# Minibinder variants against an antitoxin Panacea domain protein

The target was the bacterial antitoxin SocA-like Panacea domain-containing protein.

Target sequence: MATVHDVAAHILAKQGGMTAMKLQKLVYYSYAWHLVWEERELFDAPIQAWANGPVIYDLYRHHRGQFHVSTWPLGDAEALDTGERESIDIVLGFYSDKTAHELSELTHSEAPWQDARGDLPAGSRSSTQITTTSIFDYYDSLTHAAAERV

Starting binder: MARRRRPNPEIDALLDAMSEGELLFLARLFDVIARRRFSARSEEIFERLLYKLRESGLGDFADDEEERYRRR

Modelled complex:
Amino acid sequence: MATVHDVAAHILAKQGGMTAMKLQKLVYYSYAWHLVWEERELFDAPIQAWANGPVIYDLYRHHRGQFHVSTWPLGDAEALDTGERESIDIVLGFYSDKTAHELSELTHSEAPWQDARGDLPAGSRSSTQITTTSIFDYYDSLTHAAAERV
Amino acid sequence: MARRRRPNPEIDALLDAMSEGELLFLARLFDVIARRRFSARSEEIFERLLYKLRESGLGDFADDEEERYRRR
């Protein structure tokens, strides 16, 4: 199993520099879709329901105070196996043309973030964890909804 | 590669409007849909996605995805 740092390193090597918020969202979506497609976690690190969408705290504590990141020396993209790289690359191809703000708004419309936020006012702080079960259930439900319409 | 499925203008128009990233994502999604909940329609969509990928120069991915589908 890869580390979240290996995932971040791969994304930045493939896409170049980006805002830290965009990196966080691309890592989140890589985790979510890999979980559905391969039925195993991409990494073992907490994902928290922050005001601007899901945040992986283990990344945040290494980019805090930086708006833009270009490389991730804590990770090694070569530590990823072929299936892990494919999941990430497919997610990048689908989501990477969206801005950090667009990705943040997309996560706000999805159950994993919404349910972890509960009744919190918009913009309020929370470190409530978004669980692996909640992520799997939602993105798997999108897959099932697509299957029912065909 | 001379053989083609019967034209489906509605599906073909949708696929022609998609970017390469969208095609790759949909191919993986329909691979999983077809494997878990096989139907003639979802298999047809998957086969049309593979054909479109091959036309678009992404044949290596399409071949790998087809093999992935058939093994699982």

All structures and outcomes here came from computational prediction, not from measurement.

Design 1. The G21Y/F61S variant's predicted affinity sank far below that of the starting binder, which remained the running best. G21 in helix 2 had grazed target G93 and F94, while F61 in helix 4 had rested on target I90. The variant could not be placed reliably, so crowding by tyrosine and loss of phenylalanine packing were only plausible causes.

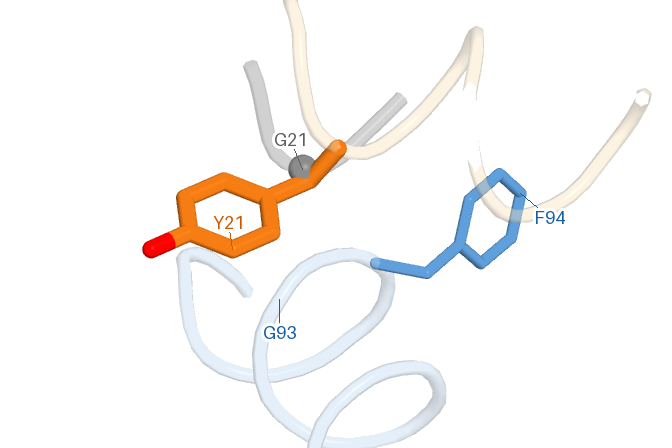
G21Y beside target G93 and F94, with the old side chain gray, the new one orange and target residues blue. The close-ups each come from a single predicted structure, whose polar contacts are dashed; a bond that most other predictions lack is treated as absent in the text.

Design 2. L29Q/D31R was a keeper, predicted to bind better, and became the running best. In helix 2, L29 had lain against target W33 and T143; glutamine kept the W33 contact and hydrogen-bonded to target W37 and T143. R31 just reached target E38, where aspartate had no steady partner. Either the hydrogen bonds or the better charge match could have helped.

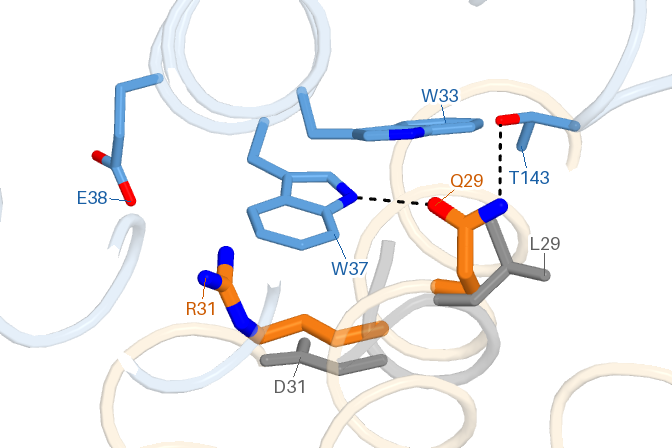
L29Q/D31R with target W33, W37, E38 and T143.

Design 3. As a result of F25R/R35K, much of the predicted affinity was lost. F25 in helix 2 had nestled among target W33, W37, I90 and F94, whereas R35 had no lasting contact. No dependable pose emerged. Putting a charge into that hydrophobic patch was the likelier culprit, though the edits were not separated.

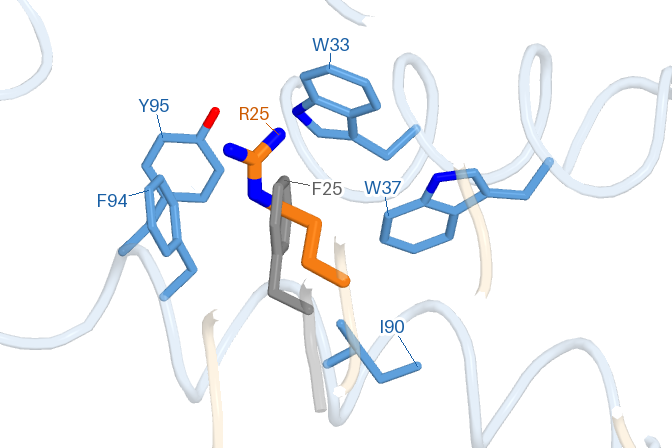
F25R with target W33, W37, I90 and F94.

Design 4. The S42E variant was predicted to engage the target far more strongly than the running best, and replaced it. S42 in helix 3 had no steady partner, and glutamate only brushed target A147 and V150. Elsewhere, binder L24 met target I90, and binder V32 shifted from target W37 to V36 and T143. The binder may have settled differently, but the glutamate's own contacts did not explain the gain.

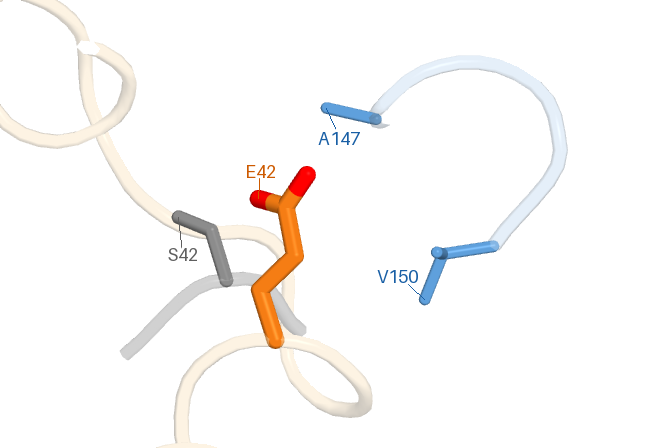
S42E near target A147 and V150.

Design 5. The binder bearing Q29H/I45L badly underperformed the running best in the prediction. Histidine kept glutamine's packing and its hydrogen bond to target W37, but lost the bond to target T143. L45 in helix 3 leaned more firmly on target V150 than isoleucine had. The rigid ring may have fitted less well, although these small changes hardly accounted for the drop.

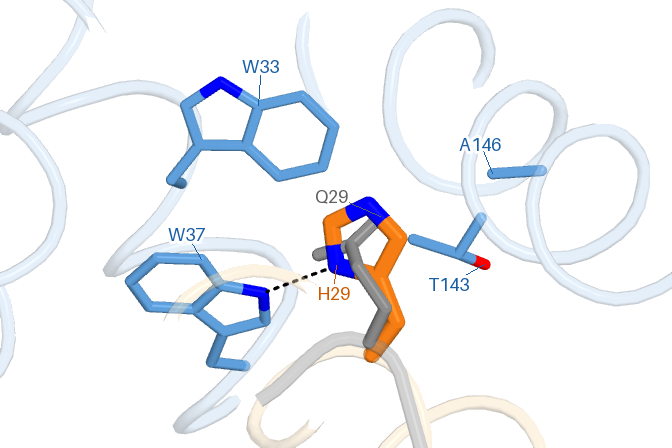
Q29H with target W33, W37, T143 and A146.

Design 6. The R31A/R41A variant's computed affinity fell far below the running best. R31 had by now formed a salt bridge with target E38, and R41 in helix 3 lay against target V150. The alanines removed the bridge and most of that packing. Either loss could have mattered, and a new bridge from binder R68 to target E38 evidently did not compensate.

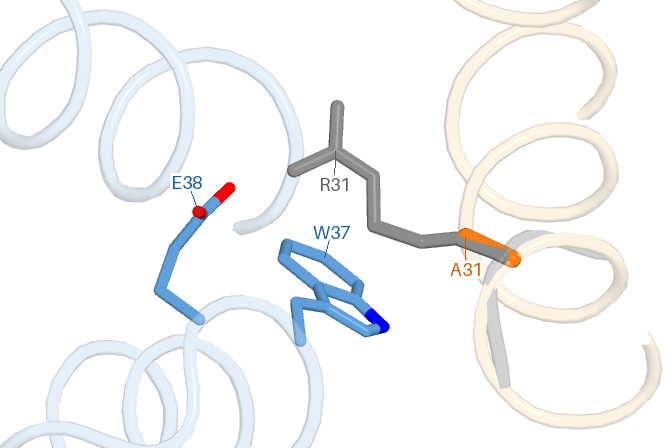
R31A beside target W37 and E38.

Design 7. K14 and L33, introduced together as L14K/I33L, were keepers: the variant was expected to bind better and became the running best. In helix 1, L14 had no steady contact, but lysine reached target V150 and hydrogen-bonded to its backbone. In helix 2, position 33 traded packing against target A147 for glancing contacts with T143, H144 and A146. Binder Q29 lost its hydrogen bond to target T143, suggesting that bond was dispensable. Neither edit could be credited alone.

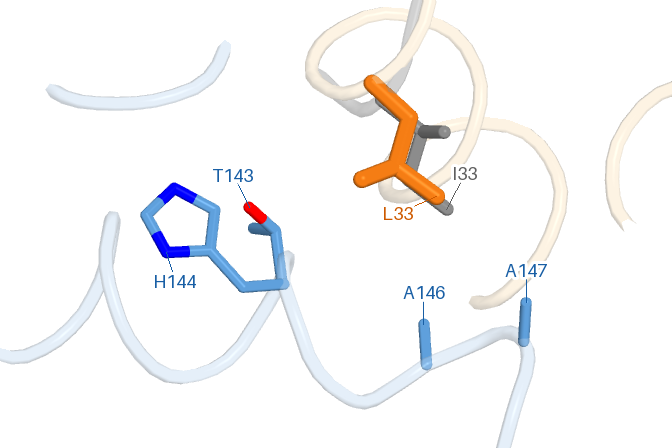
I33L with target T143, H144, A146 and A147.

Design 8. With R28Y/F30Y, both in helix 2, predicted affinity was lost. Y28 still lay against target W37 and I90, but replaced arginine's salt bridge to target E86 with a hydrogen bond. Y30 gave up phenylalanine's contact with target A147. The missing charge near an acidic residue, the missing packing, or both may have been responsible.

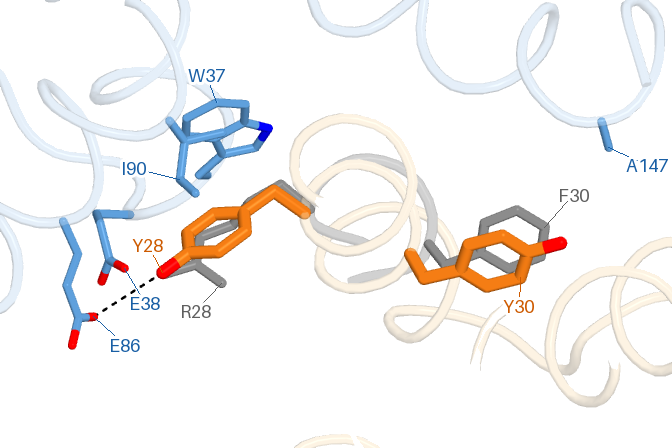
R28Y/F30Y with target W37, E86, I90 and A147.

Design 9. The K14T variant was modelled as engaging the target about as strongly as the running best, and was not kept. Threonine still touched target V150 without lysine's backbone hydrogen bond, so that bond appeared to add little.

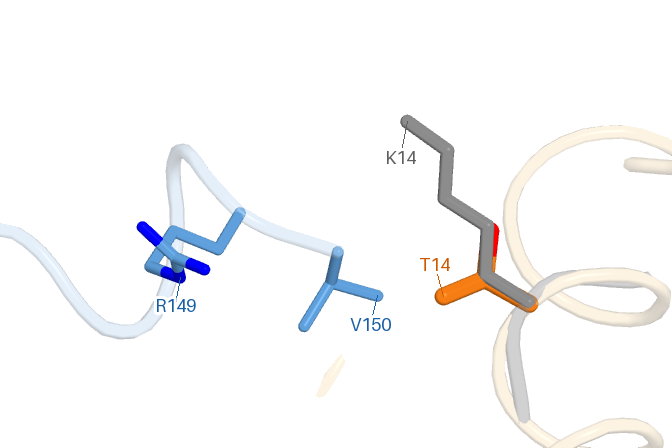
K14T beside target R149 and V150.

Design 10. The binder bearing R35P underperformed the running best in predicted binding. R35, at the end of helix 2, had come to hydrogen-bond to the backbone of target V36 and W37 and pair with target E39. Proline made no steady contact and might also have strained the helix. In this setting, nothing seemed to replace the arginine's contribution.

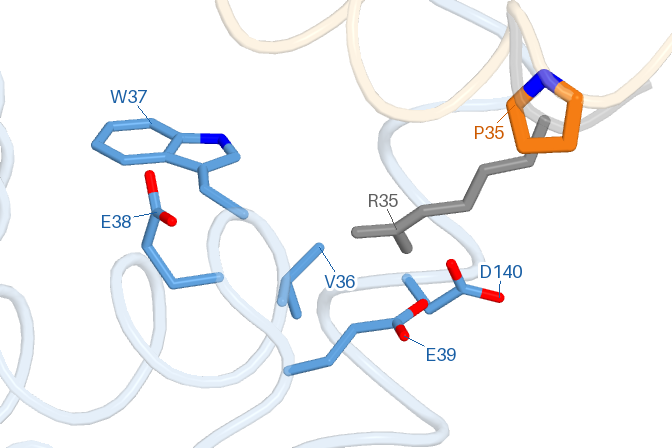
R35P with target V36, W37 and E39.

Design 11. The L24R variant's affinity probably stayed level with the running best, as computed, and leucine was retained. Both side chains met target I90 from helix 2, presumably because arginine's aliphatic stem could stand in for leucine.

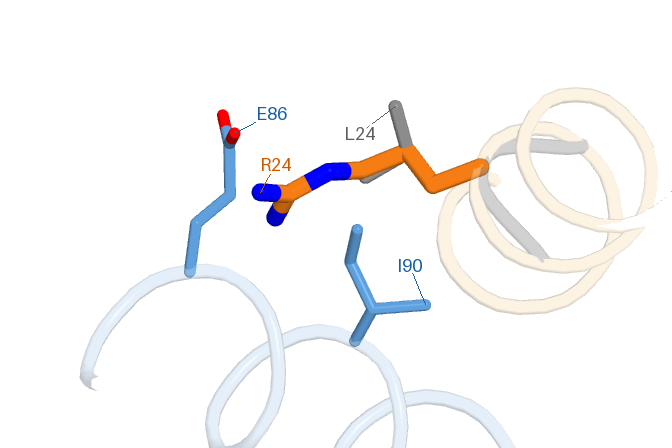
L24R near target E86 and I90.

Design 12. R28Q/I45L was one to drop, predicted to bind worse. Glutamine kept the contacts with target W37 and I90 but lost the salt bridge to target E86, while L45 covered target A147 and V150 as isoleucine had. As in design 8, this hinted that charge at binder position 28 mattered, though I45L had also appeared in an earlier losing pair.

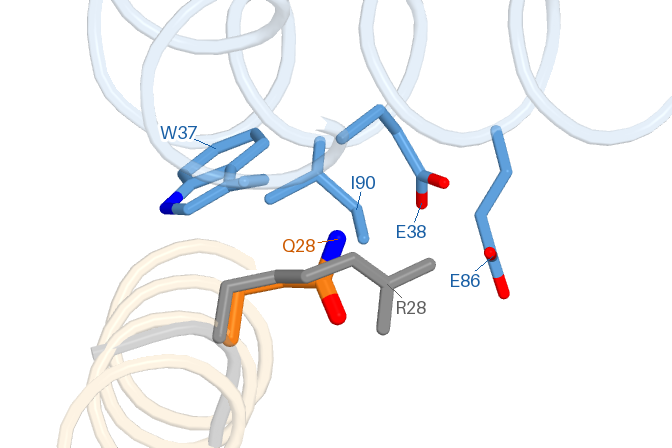
R28Q with target W37, E38, E86 and I90.

Design 13. As a result of M18W/E22S, predicted affinity was neither clearly gained nor lost, and the running best stood. In the loop before helix 2, tryptophan lay against target R149 and V150, where methionine had only skimmed V150. Serine at helix position 22 loosened glutamate's contact with target F94. The effects may have cancelled, or both been small.

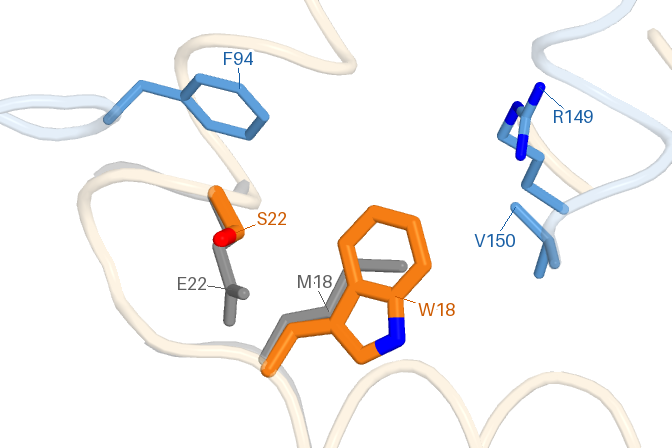
M18W/E22S with target F94, R149 and V150.

Design 14. The K14Q variant was expected to engage the target about as strongly as the running best, so lysine stayed. Like threonine, glutamine kept the packing against target V150 and dropped the hydrogen bond, again suggesting that this position did not need a charge.

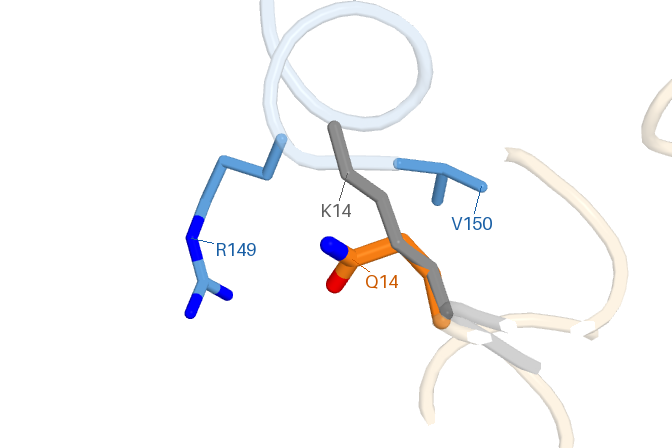
K14Q beside target R149 and V150.

Design 15. The binder bearing L26R/R28K fell far short of the running best in modelled binding. In helix 2, R26 abandoned leucine's contact with target V150 and merely grazed target F94 and A146. K28 kept the bridge to target E86 and added one to E38, yet binder Q29 lost its hold on target W33, W37 and A146. With the charge at 28 preserved, suspicion fell more on arginine in nonpolar surroundings, though lysine was not cleared.

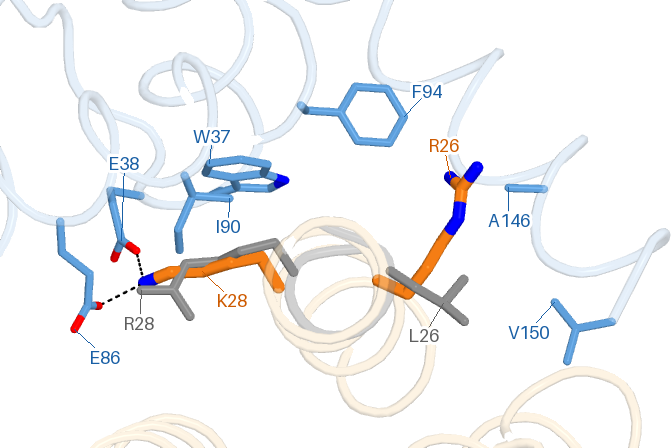
L26R/R28K with target W37, E38, E86, F94, A146 and V150.

Design 16. The L26V/E42D variant's predicted affinity dropped below the running best. Valine lost leucine's contact with target V150, while aspartate brushed target A147 as glutamate had. Binder F30 and I45 also slipped off target A147. Both new residues are shorter and less favorable in helices, so either could have loosened the packing.

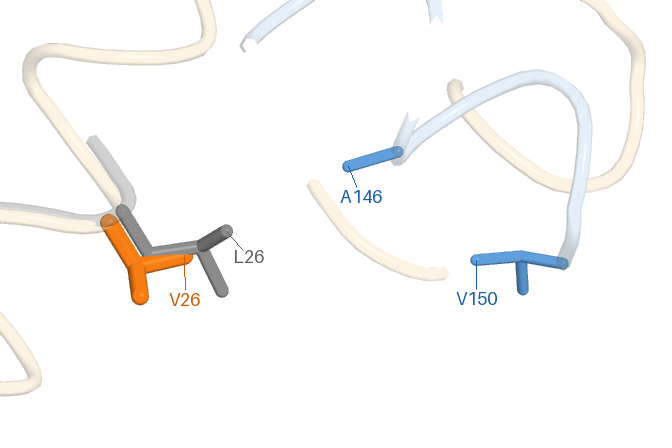
L26V near target A146 and V150.

Design 17. F25A/R35G was a discard, predicted to bind far worse. Alanine removed the ring that had sat among target W33, W37, I90 and F94, and glycine removed the side chain that had held target V36, W37 and E39. As in design 3, no reliable pose remained, which pointed toward F25 without isolating it.

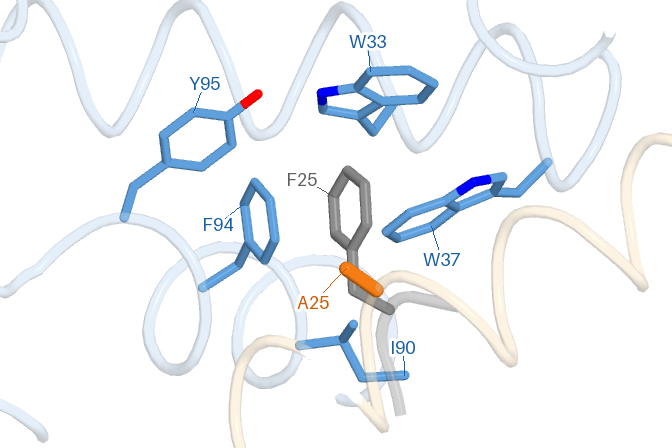
F25A laid onto the earlier design's pose, with target W33, W37, I90 and F94.

Design 18. With V32G/R35P, computed affinity was essentially unchanged, and the edits were not kept. V32 in helix 2 had rested on target V36, W37 and T143; glycine only skimmed target D140 and T143. P35 lost arginine's polar contacts and brushed target H144. Since R35P alone had hurt, glycine may have let the helix end accommodate proline, but the contacts did not explain the recovery.

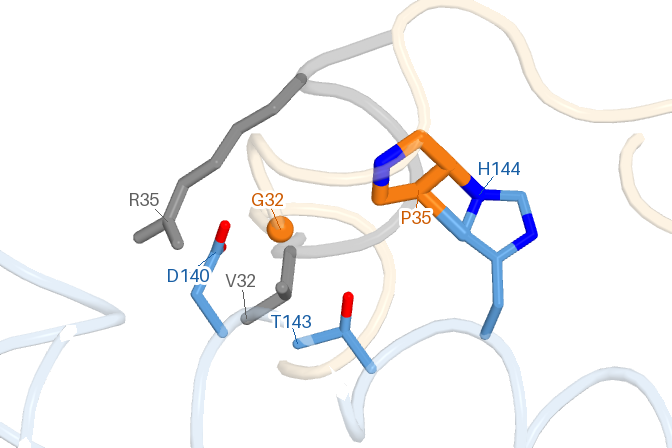
V32G/R35P with the old binder laid onto the new pose, beside target D140, T143 and H144.

The best overall was design 7, which carried L14K/L29Q/D31R/I33L/S42E and was predicted to bind far better than the start, with a confidently modelled interface.

Final binder: MARRRRPNPEIDAKLDAMSEGELLFLARQFRVLARRRFSAREEEIFERLLYKLRESGLGDFADDEEERYRRR

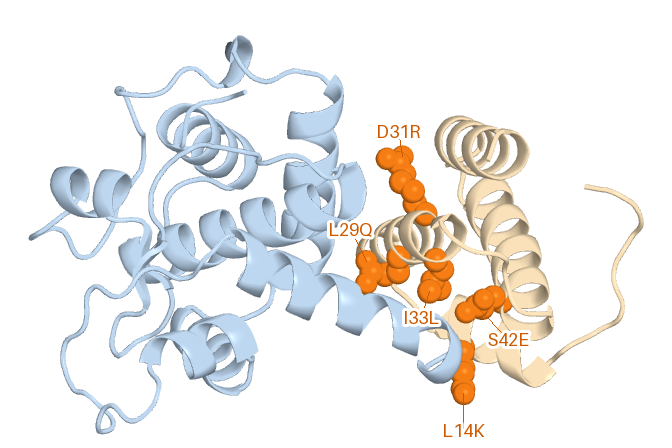
The final complex, with the target pale blue, the binder pale orange and side chains that differ from the start as orange spheres.

The predictions favored an interface carried by binder helix 2, with an aromatic F25 in the hydrophobic patch of target W33, W37, I90 and F94, and Q29 hydrogen-bonding to target W37. Around that center, they favored arginines at binder positions 28, 31 and 35, facing target E86, E38 and E39 respectively, although R35 was replaceable alongside V32G. Binder L26, F30 and I45 supplied nonpolar cover for target A147 and V150, and glutamate was strongly preferred to serine at 42 despite little direct contact.

Binder positions 14 and 24 tolerated other side chains that kept their packing. The changes to avoid, judged mostly from paired edits, were removing the ring at 25, shortening or charging 26, neutralizing 28, trimming both 31 and 41 to alanine, and placing proline at 35 on its own.